Fitting a Nanobody to a Biotin/Lipoyl-Binding Carrier Protein

How does a binder grip a surface where oily side chains lie beside acidic ones? Nonpolar groups favor burial, while carboxylates are costly to remove from water without a polar partner. The target here, a biotin/lipoyl-binding carrier protein from Micrococcaceae, poses this problem to a nanobody. Every structure described, and every gain, loss or tie, is a computed estimate rather than a measurement.

Target sequence: MAETIAADMGANVWKILVAPGDKVEEDDVFMILEAMKMEIPVTAEDSGTVLSIDVAEGDVVAPGQALIQFESE

Starting nanobody: QVQLQESGGGLVQPGGSLRLSCAASGSILIILGSGWYRQTPGNQRELVATISLFGNIDYADSLKGRFTISRENAENTVYLQMNSLKPEDTAIYYCKYEAILVRRKLGDYWGQGTQVTVSS

Numbering is sequential along each chain, with no antibody scheme. At the start, the binder's CDR1 lies against target W14, L17, I32 and E39, and CDR2 against W14, E34 and K37 through E39. CDR3 reaches target L17, V29 and an acidic loop around D28. Each trial modifies the running best and is compared with it.

Is the L106Y variant a weaker or stronger partner for the target? Weaker, the prediction says. The binder's CDR3 leucine only grazes target V29, whereas tyrosine rests against it, and binder R104 gains contact with target D28. These added contacts do not explain the decline.

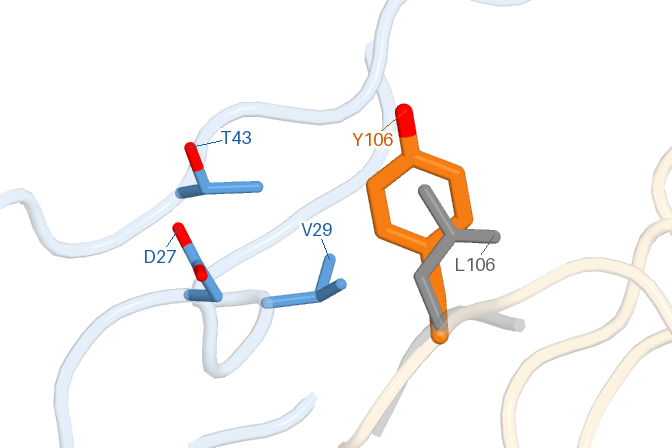
Binder L106Y near target D27, V29 and T43, with the old side chain gray, the new one orange and target residues blue. Only one of the repeated predictions is pictured each time, with dashes for its possible hydrogen bonds; the discussion ignores those that don't recur across predictions.

Does I100F cost us anything in binding to the target? Yes, a great deal of predicted binding is lost. The CDR3 isoleucine nestles among target L17, V29 and I32, but with phenylalanine no reliable complex emerges. This nonpolar patch probably lacks room for a rigid ring.

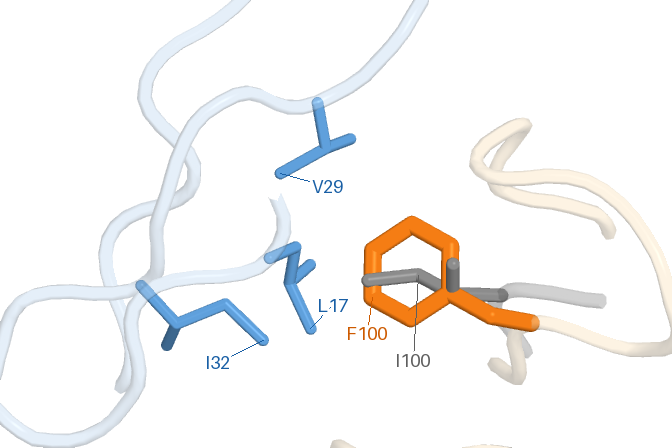
Binder I100F with target L17, V29 and I32.

If we introduced F54Y/N56E, should we expect the binder to improve? No, expect a steep decline. In CDR2, F54 lies against target W14, E34, K37, M38 and E39, while N56 hydrogen-bonds to the target K37 backbone. The variant has no dependable placement. A buried hydroxyl or another acid near the target's glutamates could be responsible.

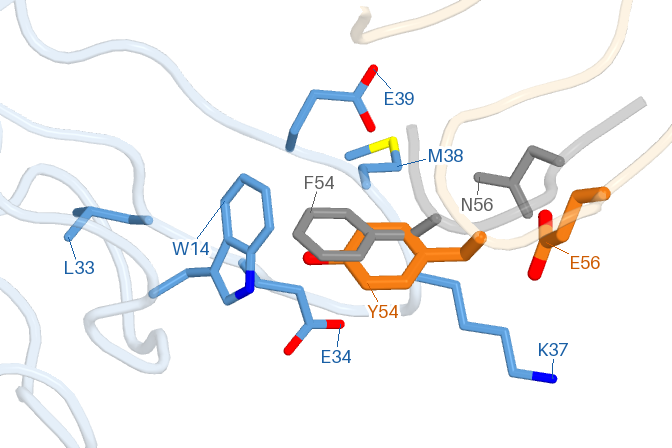
Binder F54Y/N56E with target W14, E34, K37, M38 and E39.

What would you expect if L53Y were applied to the binder? Expect weaker binding, likely. The CDR2 leucine contacts target W14 and E39. Tyrosine keeps W14 and makes a backbone hydrogen bond to E39, but binder F54 loses target M38, and binder I30 trades target L17 for K15. The larger ring may displace its neighbors.

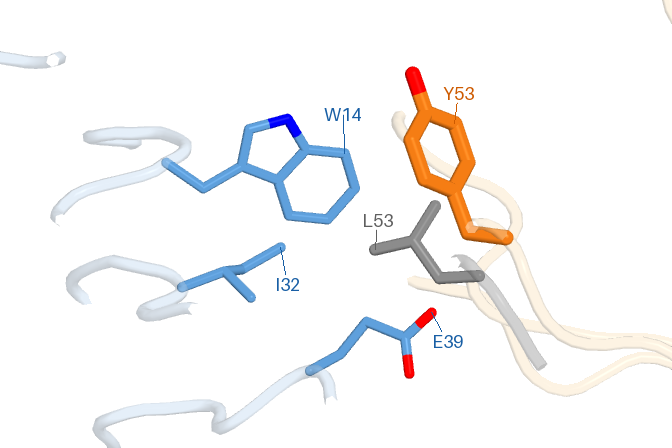
Binder L53Y with target W14, I32 and E39.

Is the L29G/F54A variant a weaker or stronger partner? Far weaker, by prediction. Glycine removes the CDR1 side chain touching target L17, and alanine removes the ring spanning target W14 to M38. No convincing complex remains, plausibly because so much nonpolar contact is gone, though neither replacement is isolated.

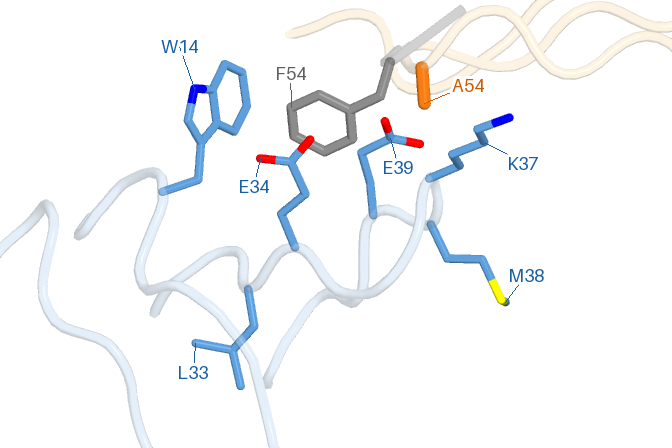
Binder F54A with target W14, E34, K37, M38 and E39.

Does L53Y/K105L cost us anything in binding? Yes, the predicted loss is large. In CDR3, K105 forms salt bridges with target E25 and D28 and hydrogen-bonds to the E26 backbone. Leucine can do neither, and the variant's position becomes uncertain. Since L53Y alone does less harm, the lysine probably matters.

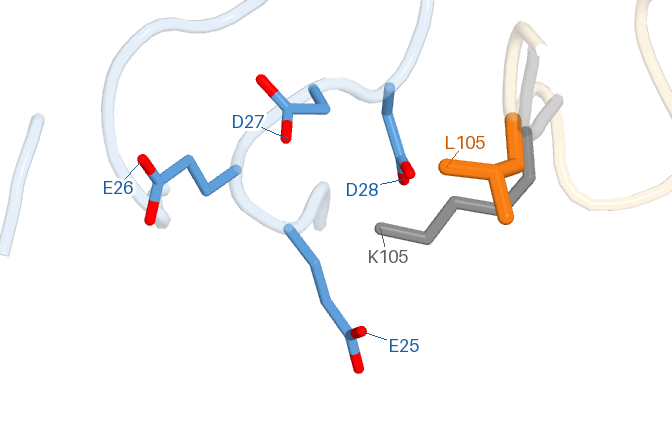
Binder K105L with target E25, E26, D27 and D28.

If we introduced L29M/L53N/K105R, should we expect improvement? No, expect a decline. Arginine preserves the lysine's salt bridges and hydrogen bond, and N53 still touches target W14. However, binder M29 loses target L17, binder F54 loses target M38, and binder N56 gives up its hydrogen bond. New backbone bonds from CDR2 apparently fail to compensate.

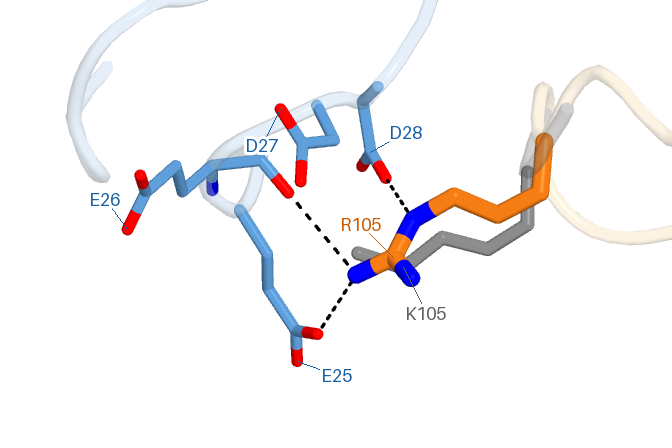
Binder K105R with target E25, E26, D27 and D28.

What would you expect from L106A? Expect roughly unchanged binding. The leucine's faint touch on target V29 disappears, as does the contact of binder L32 with target E39, so position 106 seems to contribute little. The starting design remains the running best.

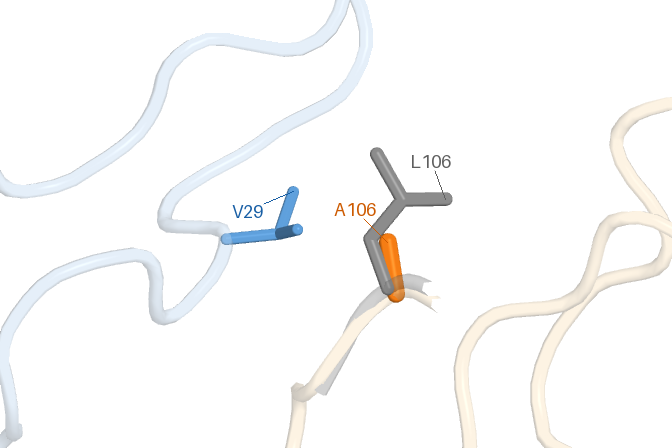
Binder L106A with target V29.

Is the I30Y/L53M/F54W variant a weaker or stronger partner? Weaker, the calculation suggests. Methionine keeps the leucine's contacts. Tryptophan hydrogen-bonds to target E39 and the K37 backbone but leaves W14 and E34, while binder positions 30 and 100 both lose target L17. The bulkier set may fit the nonpolar surface less closely.

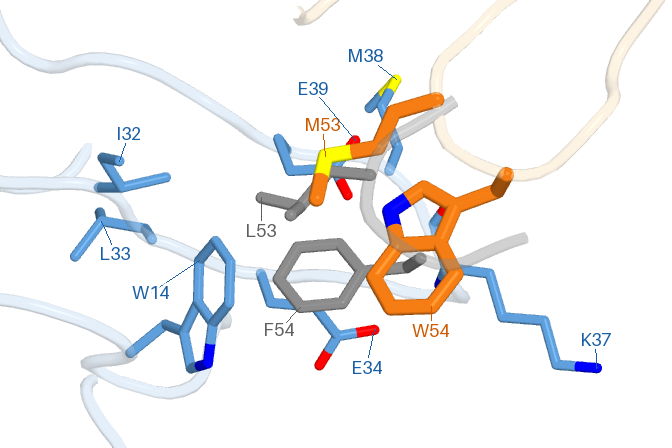
Binder F54W and L53M with target W14, E34, K37, M38 and E39.

Does F54R/I100Y cost us anything in binding? Yes, predicted binding drops sharply. The old side chains cover target W14 and M38, and target L17, V29 and I32, respectively, and the variant finds no trustworthy arrangement. Tyrosine may crowd its site as phenylalanine seems to, so arginine's share is unclear.

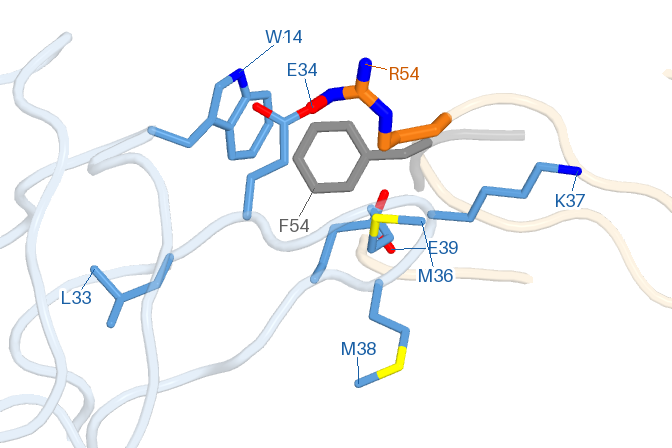
Binder F54R with target W14, E34, K37, M38 and E39.

If we introduced S52A/D108E, should we expect the binder to improve? Yes, improvement is expected. In CDR2, serine brushes target K37 and E39, and alanine brushes only E39. Neither acid at CDR3 position 108 makes lasting contact. The contacts leave the gain unexplained, but both replacements enter the running best.

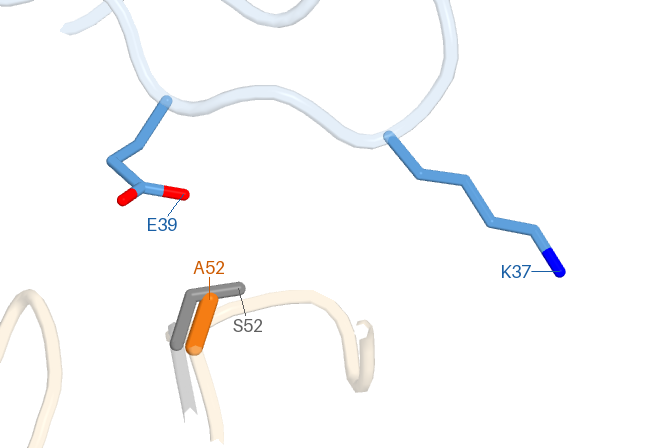
Binder S52A with target K37 and E39.

What would you expect from L32I/N56Y? Expect weaker binding, likely. The new CDR1 isoleucine meets target E39 just as leucine does. Tyrosine, however, forfeits the asparagine's hydrogen bond to the target K37 backbone and finds no stable substitute, which is a plausible cause, although the two replacements are not separated.

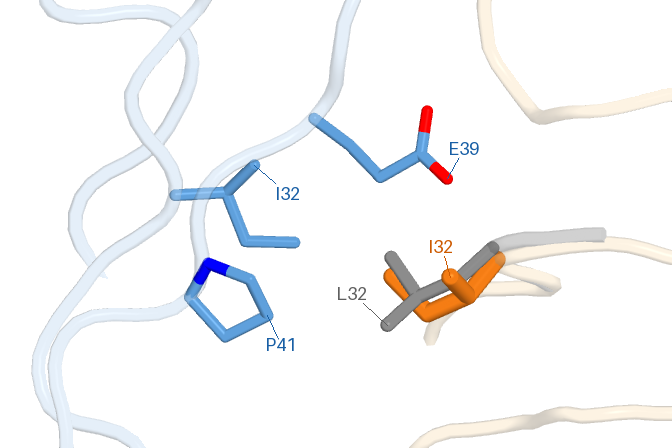
Binder L32I with target I32, E39 and P41.

Is the R103N variant a weaker or stronger partner? Stronger, according to the prediction. Both side chains at this CDR3 position merely skim target D28, so the arginine has no salt bridge to lose. The contacts offer no reason for the gain. N103 is carried forward.

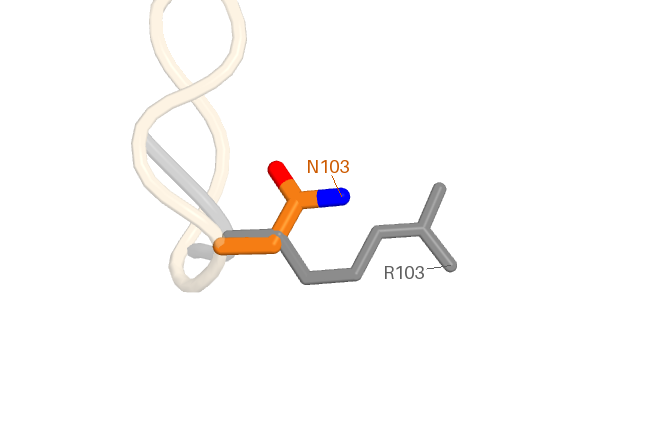
Binder R103N, with no target residue close enough to be drawn.

Does I30V/I100V/R104L cost us anything in binding? No, it gains predicted binding. Binder V30 keeps target W14 and L17 but drops K15, and binder V100 keeps only target V29. Leucine 104 surrenders the salt bridge to target D22, retains V18, D28 and the backbone hydrogen bond with V29, and adds L17. Binder L32 also reaches target I32. Compact nonpolar side chains may settle together more snugly, and all three join the running best as a group.

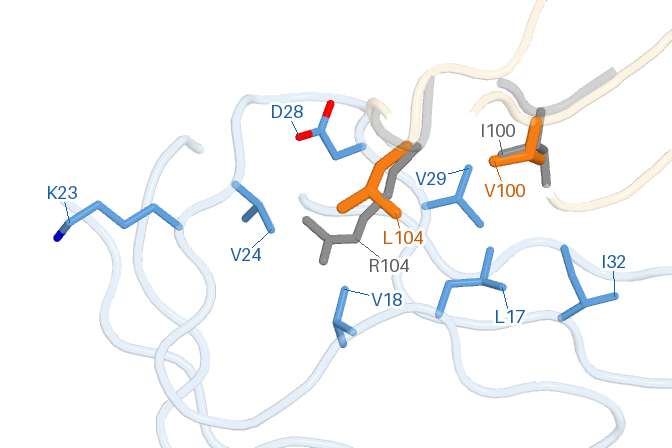
Binder R104L and I100V with target L17, V18, D28, V29 and I32.

If we introduced L106I, should we expect improvement? No, expect no meaningful change. Isoleucine presses on target V29 and P41, which leucine only grazes, but binder L104 loses target L17 and V18, and binder L32 loses target I32. These shifts may cancel, and L106 stays.

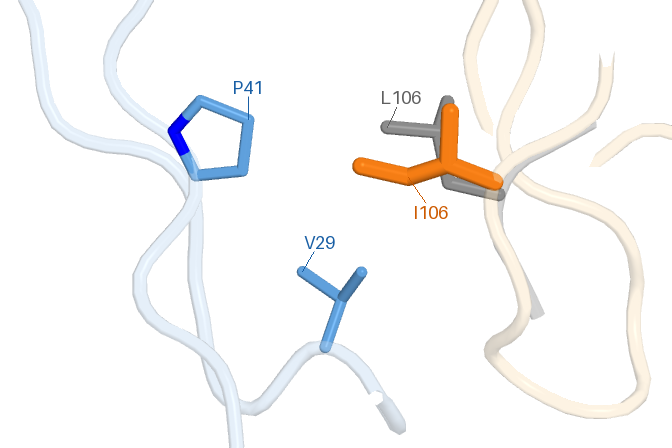
Binder L106I with target V29 and P41.

What would you expect from L29R/L53F/L104N? Expect much weaker binding. Binder R29 gains a hydrogen bond to the target L17 backbone, and F53 adds a backbone bond to target E39. Yet N104, while keeping its backbone bond, loses target L17 and V18. Binder V30 also leaves L17, and binder F54 leaves target M38. The lost nonpolar packing probably outweighs the new bonds.

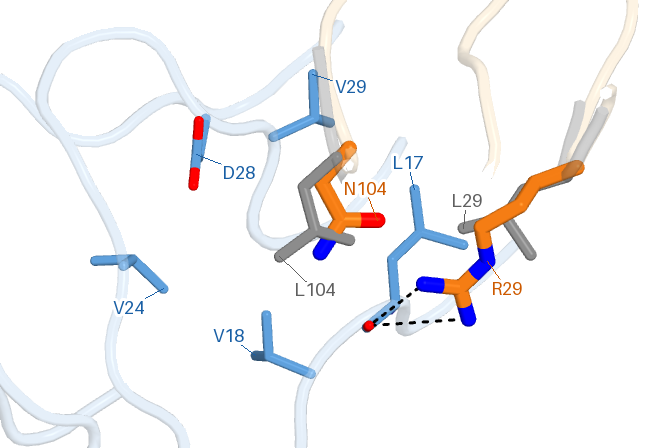
Binder L104N and L29R with target L17, V18, D28 and V29.

Is the N103S variant a weaker or stronger partner? Neither, by prediction. Serine skims target D28 as asparagine does, and although binder L104 loses target V18, either small polar residue seems acceptable. N103 is retained.

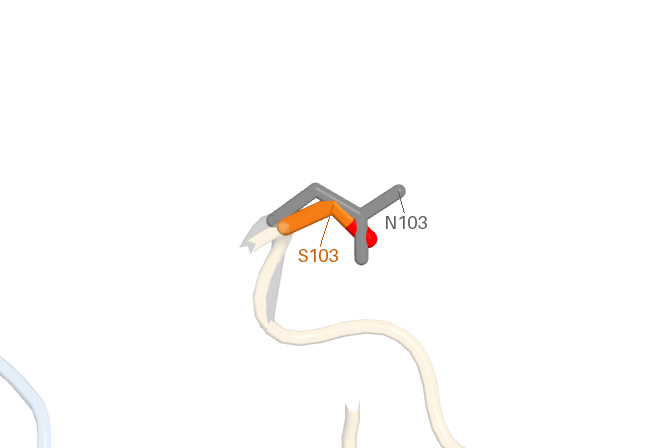
Binder N103S, with no target residue close enough to be drawn.

The best design overall carries I30V/S52A/I100V/R103N/R104L/D108E. It is predicted to bind far better than the start, with a confidently modelled interface.

Final nanobody: QVQLQESGGGLVQPGGSLRLSCAASGSILVILGSGWYRQTPGNQRELVATIALFGNIDYADSLKGRFTISRENAENTVYLQMNSLKPEDTAIYYCKYEAVLVNLKLGEYWGQGTQVTVSS

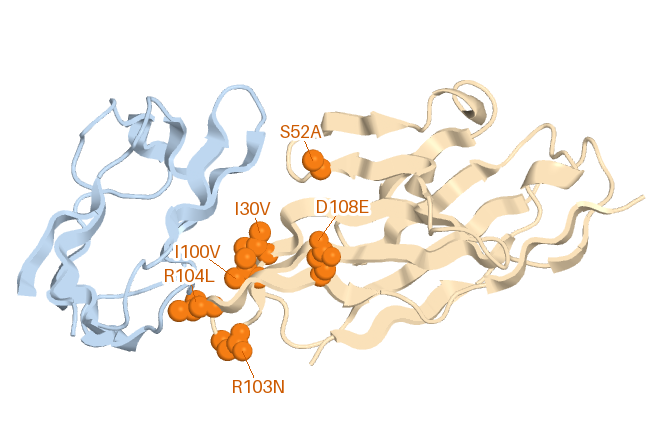
The final complex, with the target pale blue, the binder pale orange and side chains that differ from the start as orange spheres.

What does this target want from a binder? The predictions favor aliphatic side chains over its W14, L17, V18, V29 and I32 surface: valines at binder positions 30 and 100, and leucines at 32, 53 and 104, the last also pairing its backbone with target V29. They favor phenylalanine at binder 54, between target W14 and M38, though its alternatives appear only in combinations. Polar groups belong where they have specific partners, with binder N56 at the target K37 backbone and a positive charge at binder 105 facing target E25 and D28. At binder 103, a small polar residue is preferred to arginine.

The predictions discourage aromatic rings at binder 100 and tyrosine at 53 or 106. They also weigh against designs that remove the charge at 105 or gain hydrogen bonds while losing nonpolar packing.